Student: The target is the ribonuclease VapC from the Microgenomates group, possibly just one domain of it. The site is a helix and neighbouring strands, where hydrophobic side chains lie among charged ones.

The target sequence: MKSVLIDTCAYSHLLHKHVLLQEIIENADKVYLSPIVIGELLAGFKKGSREKNNTDILENFIGKFATLCEVTYETAEIYSDVYTKLRKQGAPIPINDVWIAAQCIELGAKLLTFDKHFANIPGLRVWFGASPVCK

The starting minibinder, 85 residues long: QKDISEAEFLKMLRARFRKDMPVVRRQFPKLSRSEALRLFEREALRFRRKVRARGGTVTADDAELIIDYVFDMLYDQAEEERARQ

In silico complex, binder last:
């Protein structure tokens, strides 16, 4: 059984018909989308000229393909563990990414991402995509 | 990055297989090294064929992702099989 959590950049690649990502997602038993990622996407849509269209596409994706995951007390416990470990290692990452990682660990899911700094998070299982444009 | 050949893909897979050998031995204790390698190659080539059949190219970085995905899938399946026994 494979559960996948996708980040903001992976979502964008799926919309731009990245064949390998489409195949991975279609073979997953569960596809998760974090409220943190949704917030990042919605904020990004507000900066462009196609907010309504992009929001409609996202809502349709959630309704058809993804399970929205929740931030729980257990998420916060994992977050605190990851955050302190990264700080001790001198390898901090953006706070939103720590929350996304915590949710992924909580769910036992693989994170599908294009951001290599996730490699520094202990306990996180990751599949890295290759795209220099999604930083 | 350019599309890599099947031979180059298998070279990358075999390098990862050698690196992962302690995990492979633990997850598939009843398989010989050659039996395990054939299983991993078969599943990785099957997935590569699915991607290519849809018109996708497979660069070196894509190959890394396919290999990661297939190895994890096989490890997860082995763990699920043991949990059912």
């Amino acid at each position: 059984m494979k559960s996948v959590l996708i980040d903001t950049c992976a979502y964008s690649h799926l919309l731009h018909k990245h064949v390998l990502l489409q195949e991975i997602i279609e073979n997953a038993d569960k596809v998760y989308l974090s409220p943190i990622v949704i917030g990042e996407l919605l904020a990004g849509f507000k900066k462009g000229s196609r907010e309504k269209n992009n929001t409609d596409i996202l809502e349709n994706f959630i309704g058809k393909f993804a399970t929205l995951c929740e931030v729980t007390y257990e998420t916060a416990e994992i977050y605190s563990d990851v955050y302190t470990k990264l700080r001790k290692q001198g390898a901090p990452i953006p706070i939103n990414d720590v929350w996304i990682a915590a949710q992924c660990i909580e769910l036992g899911a693989k994170l599908l991402t294009f951001d290599k700094h996730f490699a520094n998070i202990p306990g996180l299982r990751v599949w890295f995509g290759a795209s220099p444009v999604c930083k | 990055q350019k599309d890599i050949s099947e031979a180059e893909f298998l070279k990358m897979l075999r390098a990862r297989f050698r690196k992962d050998m302690p995990v492979v031995r633990r997850q598939f204790p009843k398989l010989s090294r050659s039996e395990a390698l054939r299983l991993f190659e078969r599943e990785a080539l099957r997935f590569r064929r699915k991607v290519r059949a849809r018109g996708g190219t497979v660069t070196a970085d894509d190959a890394e992702l396919i290999i990661d995905y297939v190895f994890d899938m096989l490890y997860d399946q082995a763990e699920e099989e043991r949990a059912r026994q």

How should I read what follows?

Tutor: Every structure and binding effect here is a computed prediction, and none is an experimental finding. Residues belong to the binder unless we assign them to the target. The baseline is the best design so far, initially the starting one.

Student: Phe47 in helix 2 touches target Leu20, Glu23 and Ile24. In helix 3, Leu65 sits against target Leu20, Ile24, Leu112, Trp127 and Phe128, and Glu80 hydrogen-bonds to the backbone of target Met1. Will F47W+L65F+E80R let the binder engage more strongly?

Tutor: No, far less strongly, by prediction. No reliable bound arrangement emerges. The larger rings may crowd the interface, but the three replacements can't be judged separately.

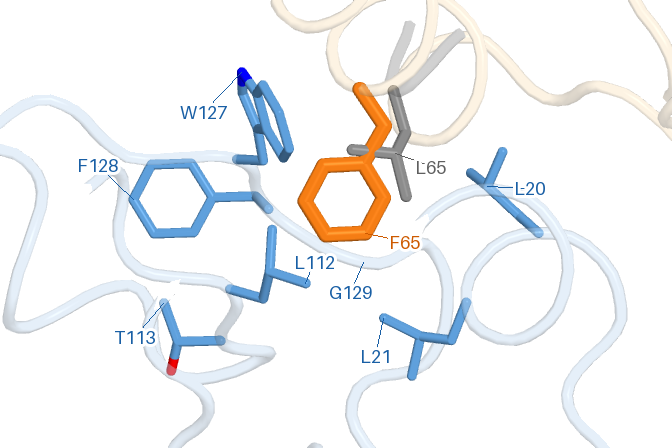
L65F, with the old side chain gray, the new one orange, and target residues including Leu20, Trp127 and Phe128 blue. Throughout, dashed lines are the polar contacts of just the one model drawn; the description keeps to bonds found in a majority of the models.

Student: Val51 in helix 2 and loop residue Asp62 touch target Leu20, while Tyr69 in helix 3 rests on target Ile24 and Trp127. Would swapping the baseline for V51M+D62E+Y69F improve our hit?

Tutor: No, it's a large predicted setback, with no dependable docking position. Each replacement looks conservative, but longer side chains or the missing hydroxyl could upset the fit.

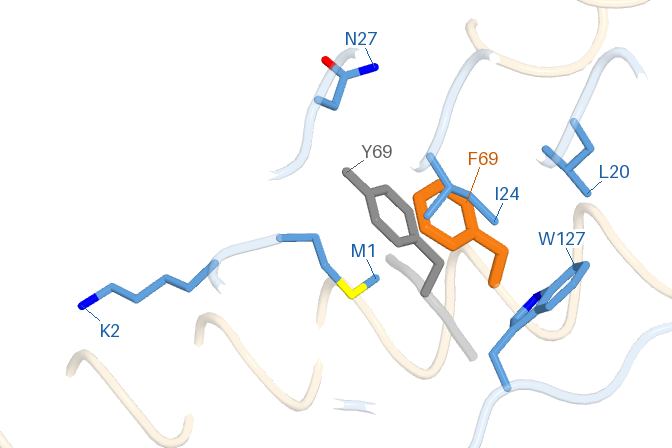
Y69F near target Lys2, Ile24, Asn27 and Trp127.

Student: What happens to binding with L65M alone, at the leucine amid the target's hydrophobic residues?

Tutor: It likely goes down, and the modelled placement is uncertain. Methionine is also hydrophobic, so leucine's branched shape may be what suits this patch.

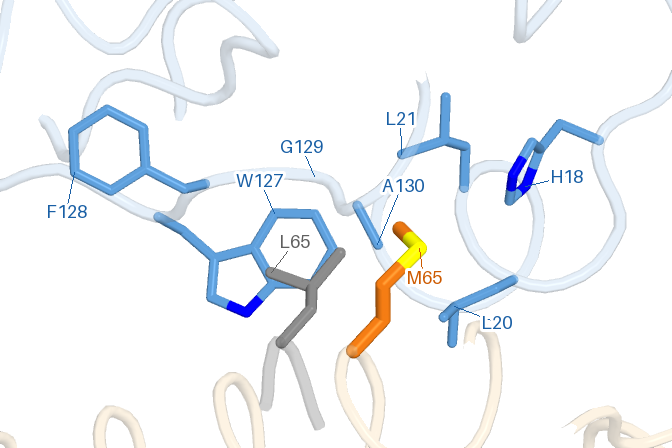
L65M near target Leu20, Trp127 and Phe128.

Student: Met73 in helix 3 only grazes target Lys2. Does M73D improve binding?

Tutor: No, it's predicted to be roughly neutral, so Met73 stays. Asp73 forms a salt bridge with target Lys2, Tyr69 hydrogen-bonds to that lysine, and Asp76 pairs with target Lys110. Such polar contacts may only just repay the cost of shedding water.

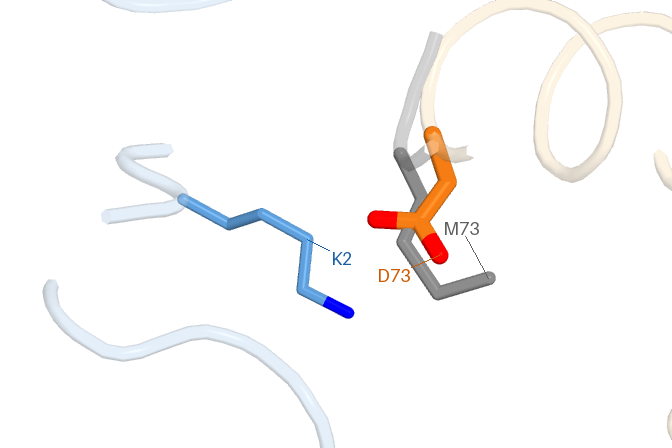
M73D beside target Lys2.

Student: Loop residue Asp61 lies against target Ala130. Will D61I make the binder hold on more strongly?

Tutor: No, the expected hold is far weaker, and the mutant has no convincing placement. Aspartate often stabilizes turns and helix starts, a role isoleucine might fail to fill.

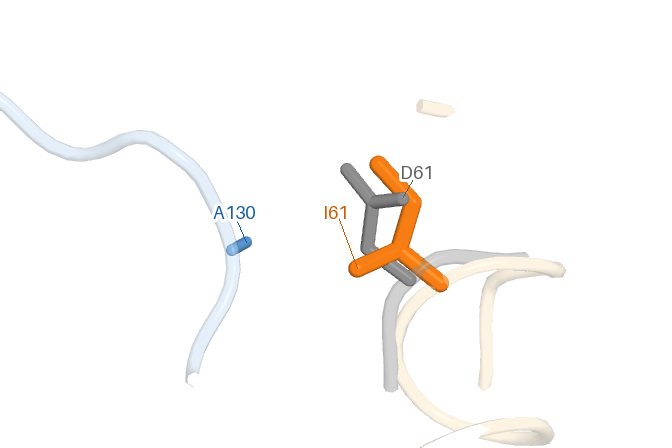
D61I beside target Ala130.

Student: Arg48 in helix 2 makes no lasting contact with the target. Would R48M give us a better hit?

Tutor: Yes, a predicted improvement, and it becomes the baseline. Met48 has no lasting contact either. Elsewhere, Lys50 gains a salt bridge to target Glu23, while Phe47 loses target Ile24 and Asp76 loses target Arg125. The benefit seems indirect, perhaps through how helix 2 sits.

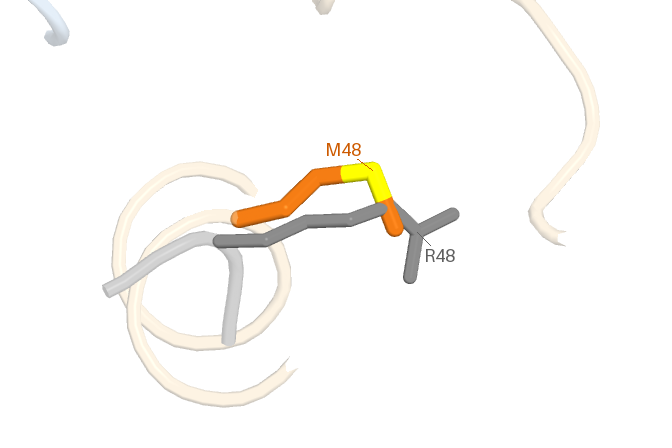
R48M, with no target residue near enough to draw.

Student: Loop residue Thr59 also lacks a steady partner on the target. What happens to binding in the T59P mutant?

Tutor: It's expected to stay put, so the baseline stands. Pro59 finds no partner, and a new contact between Val51 and target Val19 brings no evident benefit.

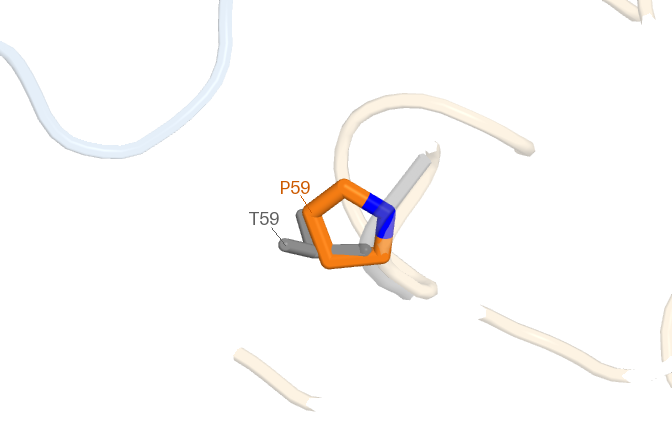
T59P, with no target residue within drawing range.

Student: In helix 3, Ile66 touches target Leu20 and Asp76 forms a salt bridge with target Lys2. Does changing both along with that loop threonine, as T59P+I66L+D76E, improve binding?

Tutor: Yes, in the prediction, and all three carry forward. Leu66 still meets target Leu20, and Glu76 trades the salt bridge for contact with target Met1. Val51 reaches target Val19, and Asp62 hydrogen-bonds to target His18. Since T59P alone is neutral, the gain probably needs at least one of the others.

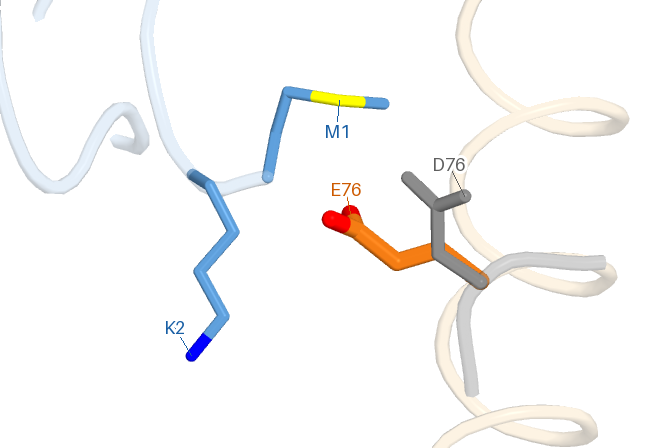
D76E near target Met1 and Lys2.

Student: Lys50 in helix 2 leans on target Glu23 and pairs with its charge. Will K50R strengthen engagement?

Tutor: No, the modelled binding is about as strong, and the baseline is unchanged. Arg50 makes the same contacts, suggesting either positive side chain serves.

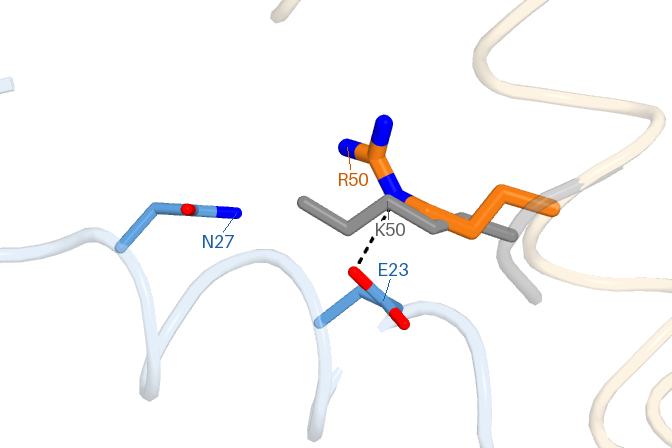
K50R near target Glu23 and Asn27.

Student: K50R+T57I+E76A also changes loop residue Thr57, which has no stable target contact, and Glu76, which touches target Met1. Would it improve on the baseline?

Tutor: Yes, it's a computed improvement and our new baseline. Arg50 keeps the salt bridge, while Ile57 and Ala76 merely brush target Leu20 and Lys2, respectively. Pro59 now meets target Ser131, Asp62 hydrogen-bonds to the backbone of target Ala130, and Met73 settles against target Lys2, though Asp62 and Leu65 lose target Leu20. The loop may be better seated, but no single replacement can take the credit.

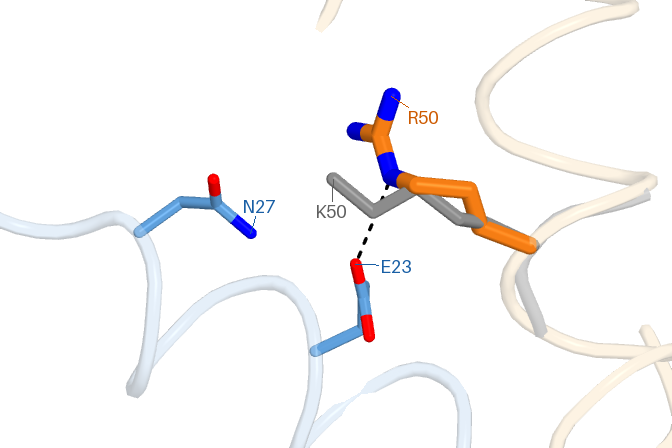
K50R, with target Glu23 and Asn27 alongside.

Student: Gln1 at the N-terminus touches target Ser131, and loop residue Val58 skims target Leu20. Arg54 in helix 2 contacts target Val19, hydrogen-bonds to target Gln22, and bridges to target Glu23 and Glu26. What happens to binding with Q1M+R54Y+V58T?

Tutor: It's predicted to fall sharply, with no trustworthy bound structure. Tyrosine cannot reproduce arginine's salt bridges, a plausible cause, though the other replacements may contribute.

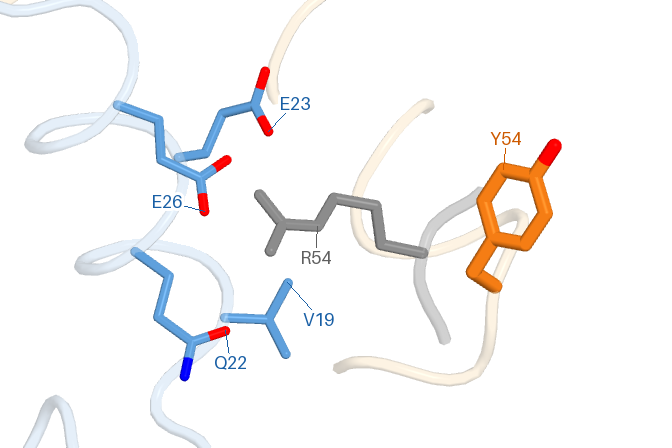
R54Y, laid onto the earlier design's pose, near target Val19, Gln22, Glu23 and Glu26.

Student: Does Q1W alone, replacing the glutamine against target Ser131, improve binding?

Tutor: No, it makes predicted binding far worse. Trp1 lies on target Pro132 instead, and Leu65 regains target Leu20. These contacts don't explain so large a drop.

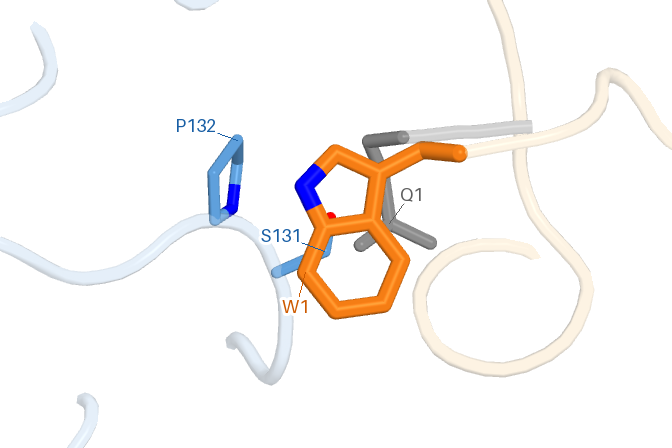
Q1W near target Ser131 and Pro132.

Student: Will a small residue in that glutamine's place, Q1S, let the binder engage more strongly?

Tutor: No, less strongly, as modelled. Ser1 makes no lasting contact, and Asp61 and Asp62 no longer nestle against target Ser131. With tryptophan also faring poorly, glutamine's particular reach and polarity may help seat this target loop.

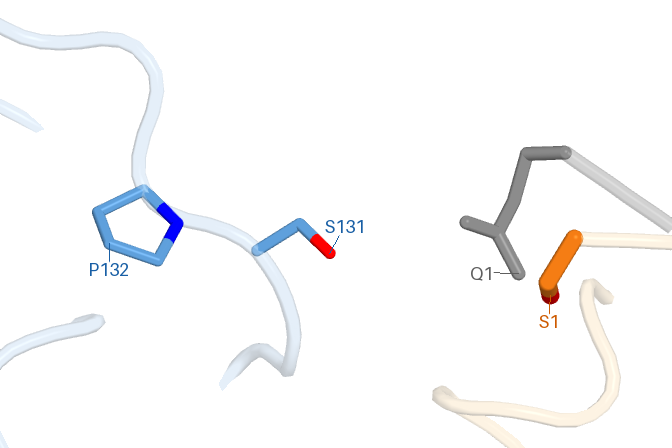
Q1S near target Ser131 and Pro132.

Student: Tyr69 still rests on target Ile24 and Trp127. Would moving to Y69E improve our hit?

Tutor: No, the prediction is a major setback, leaving the binding geometry unresolved. Glutamate removes an aromatic ring and brings charge to a hydrophobic surface, both probably costly.

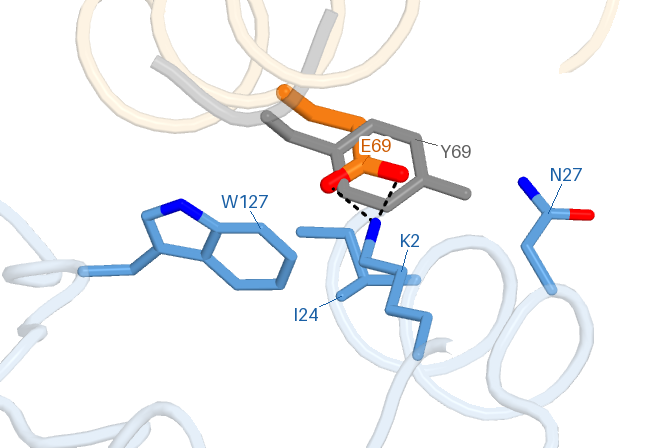
Y69E near target Lys2, Ile24, Asn27 and Trp127.

Student: Val58 has only glancing contact with target Leu20. What happens to binding with V58L?

Tutor: It's expected to drop steeply. Leu58 still only skims target Leu20, which Leu65 regains. However, Val51 loses target Glu23, and Pro59 and Asp61 lose target Ser131. The larger side chain may reshape the binder's loop.

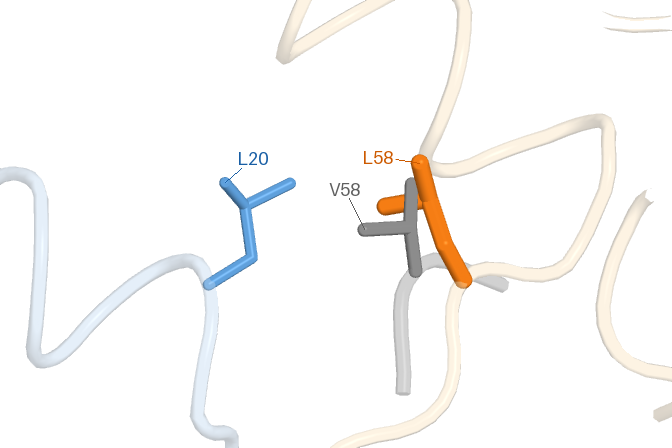
V58L beside target Leu20.

Student: Val51 now touches target Val19, Leu20 and Glu23, and Leu65 touches target Ile24, Trp127 and Phe128. Asp68 in helix 3 grazes that tryptophan. Does V51I+L65V+D68Y improve binding?

Tutor: No, computed binding is far worse, with no clear placement. Valine may underfill the space leucine occupies, although added bulk at binder positions 51 and 68 could also hurt.

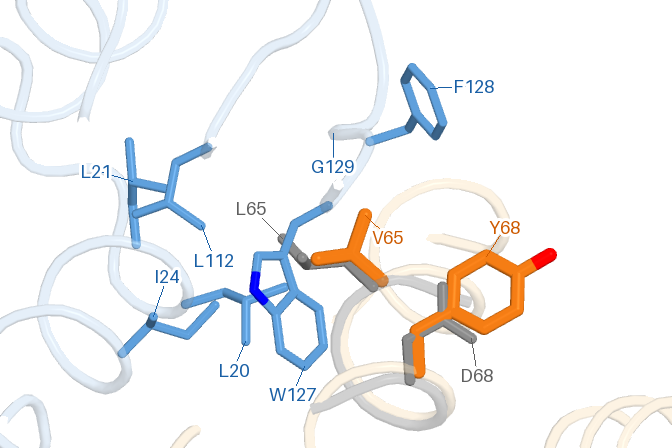
L65V+D68Y near target Ile24, Leu112, Trp127 and Phe128.

Student: Pro59 meets target Ser131. Asp72 in helix 3 pairs with target Lys110, touches and hydrogen-bonds to target Trp127, and makes a backbone hydrogen bond to target Lys2. Will P59V+L65N+D72E, which also alters that leucine, engage more strongly?

Tutor: No, much less strongly in the prediction, and its contacts can't be reliably assigned. Polar asparagine probably suits the hydrophobic patch poorly, but its effect isn't isolated.

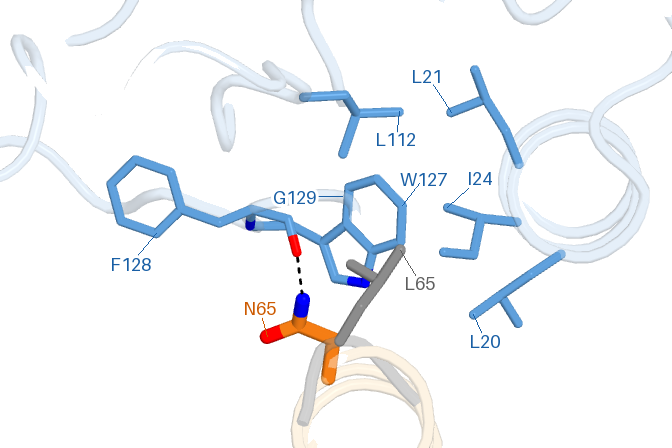
L65N near target Ile24, Leu112, Trp127 and Phe128.

Student: Arg50 pairs with target Glu23, Leu66 sits on target Leu20, and Glu80 now just brushes target Met1. Would R50A+L66E+E80N be an upgrade?

Tutor: No, a large modelled setback, without a credible docked structure. Removing a salt bridge and putting charge beside a target leucine are both possible causes.

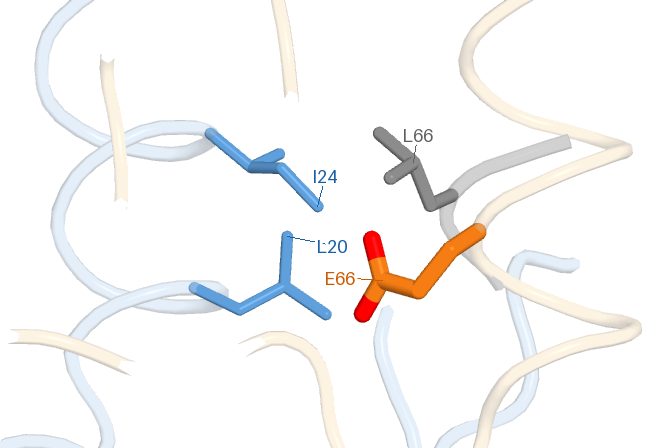
L66E, laid onto the earlier design's pose, near target Leu20 and Ile24.

Student: Phe47 contacts target Leu20, Glu23 and Ile24. Asp62 hydrogen-bonds to target His18, Ala130 and Ser131, and Asp72 holds target Lys2, Lys110 and Trp127. What happens to binding with F47I+D62N+D72E?

Tutor: It's predicted to go down a long way. Ile47 only grazes target Glu23, and Asn62 keeps just the bond to target His18. Glu72 bridges to target Lys110 and Arg125 but loses the hydrogen bonds to target Lys2 and Trp127. Pro59 and Asp61 leave target Ser131, Leu65 trades target Phe128 for Leu20, and Asp68 gains target Trp127. The scattered losses apparently outweigh the gains.

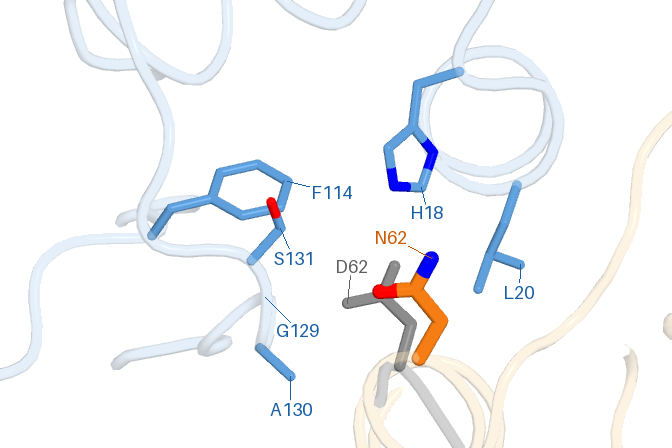
D62N near target His18, Ala130 and Ser131.

Student: Which design comes out best overall?

Tutor: The one carrying R48M+K50R+T57I+T59P+I66L+D76A relative to the start. It is predicted to bind far better than the starting design, with a confidently modelled interface.

Its sequence: QKDISEAEFLKMLRARFRKDMPVVRRQFPKLSRSEALRLFEREALRFMRRVRARGGIVPADDAELLIDYVFDMLYAQAEEERARQ

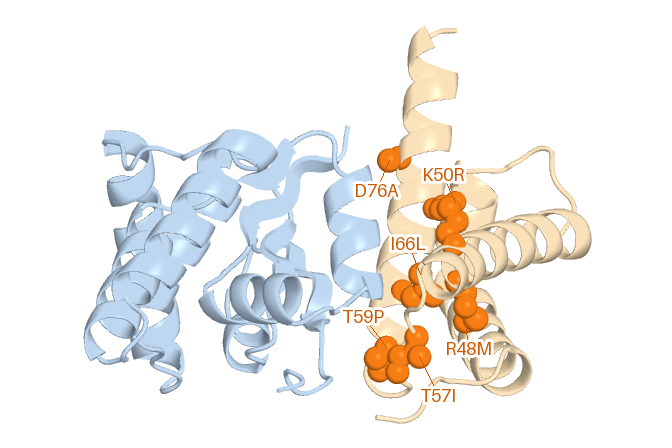
The whole final complex, with the target pale blue, the binder pale orange, and side chains that differ from the start as orange spheres.

Student: So what does this target want from a binder?

Tutor: The predictions favor a closely fitted hydrophobic centre, with aromatic Phe47 and Tyr69 and aliphatic Val51, Leu65 and Leu66 covering target Leu20, Ile24, Trp127 and Phe128. Around it, they favor Arg54 and either arginine or lysine at position 50, facing the glutamates of the target's helix. Short acidic side chains appear to suit two other spots: Asp72 at target Lys110 and Trp127, and Asp62 at target His18, Ala130 and Ser131. Near that last stretch, Gln1, Val58 and Asp61 each do better than the single replacements tried.

They disfavor charge in place of the ring at position 69, and even a modest change of shape at position 65. Extra salt bridges at the edge need not help, whereas a residue with no lasting target contact, such as Met48, can.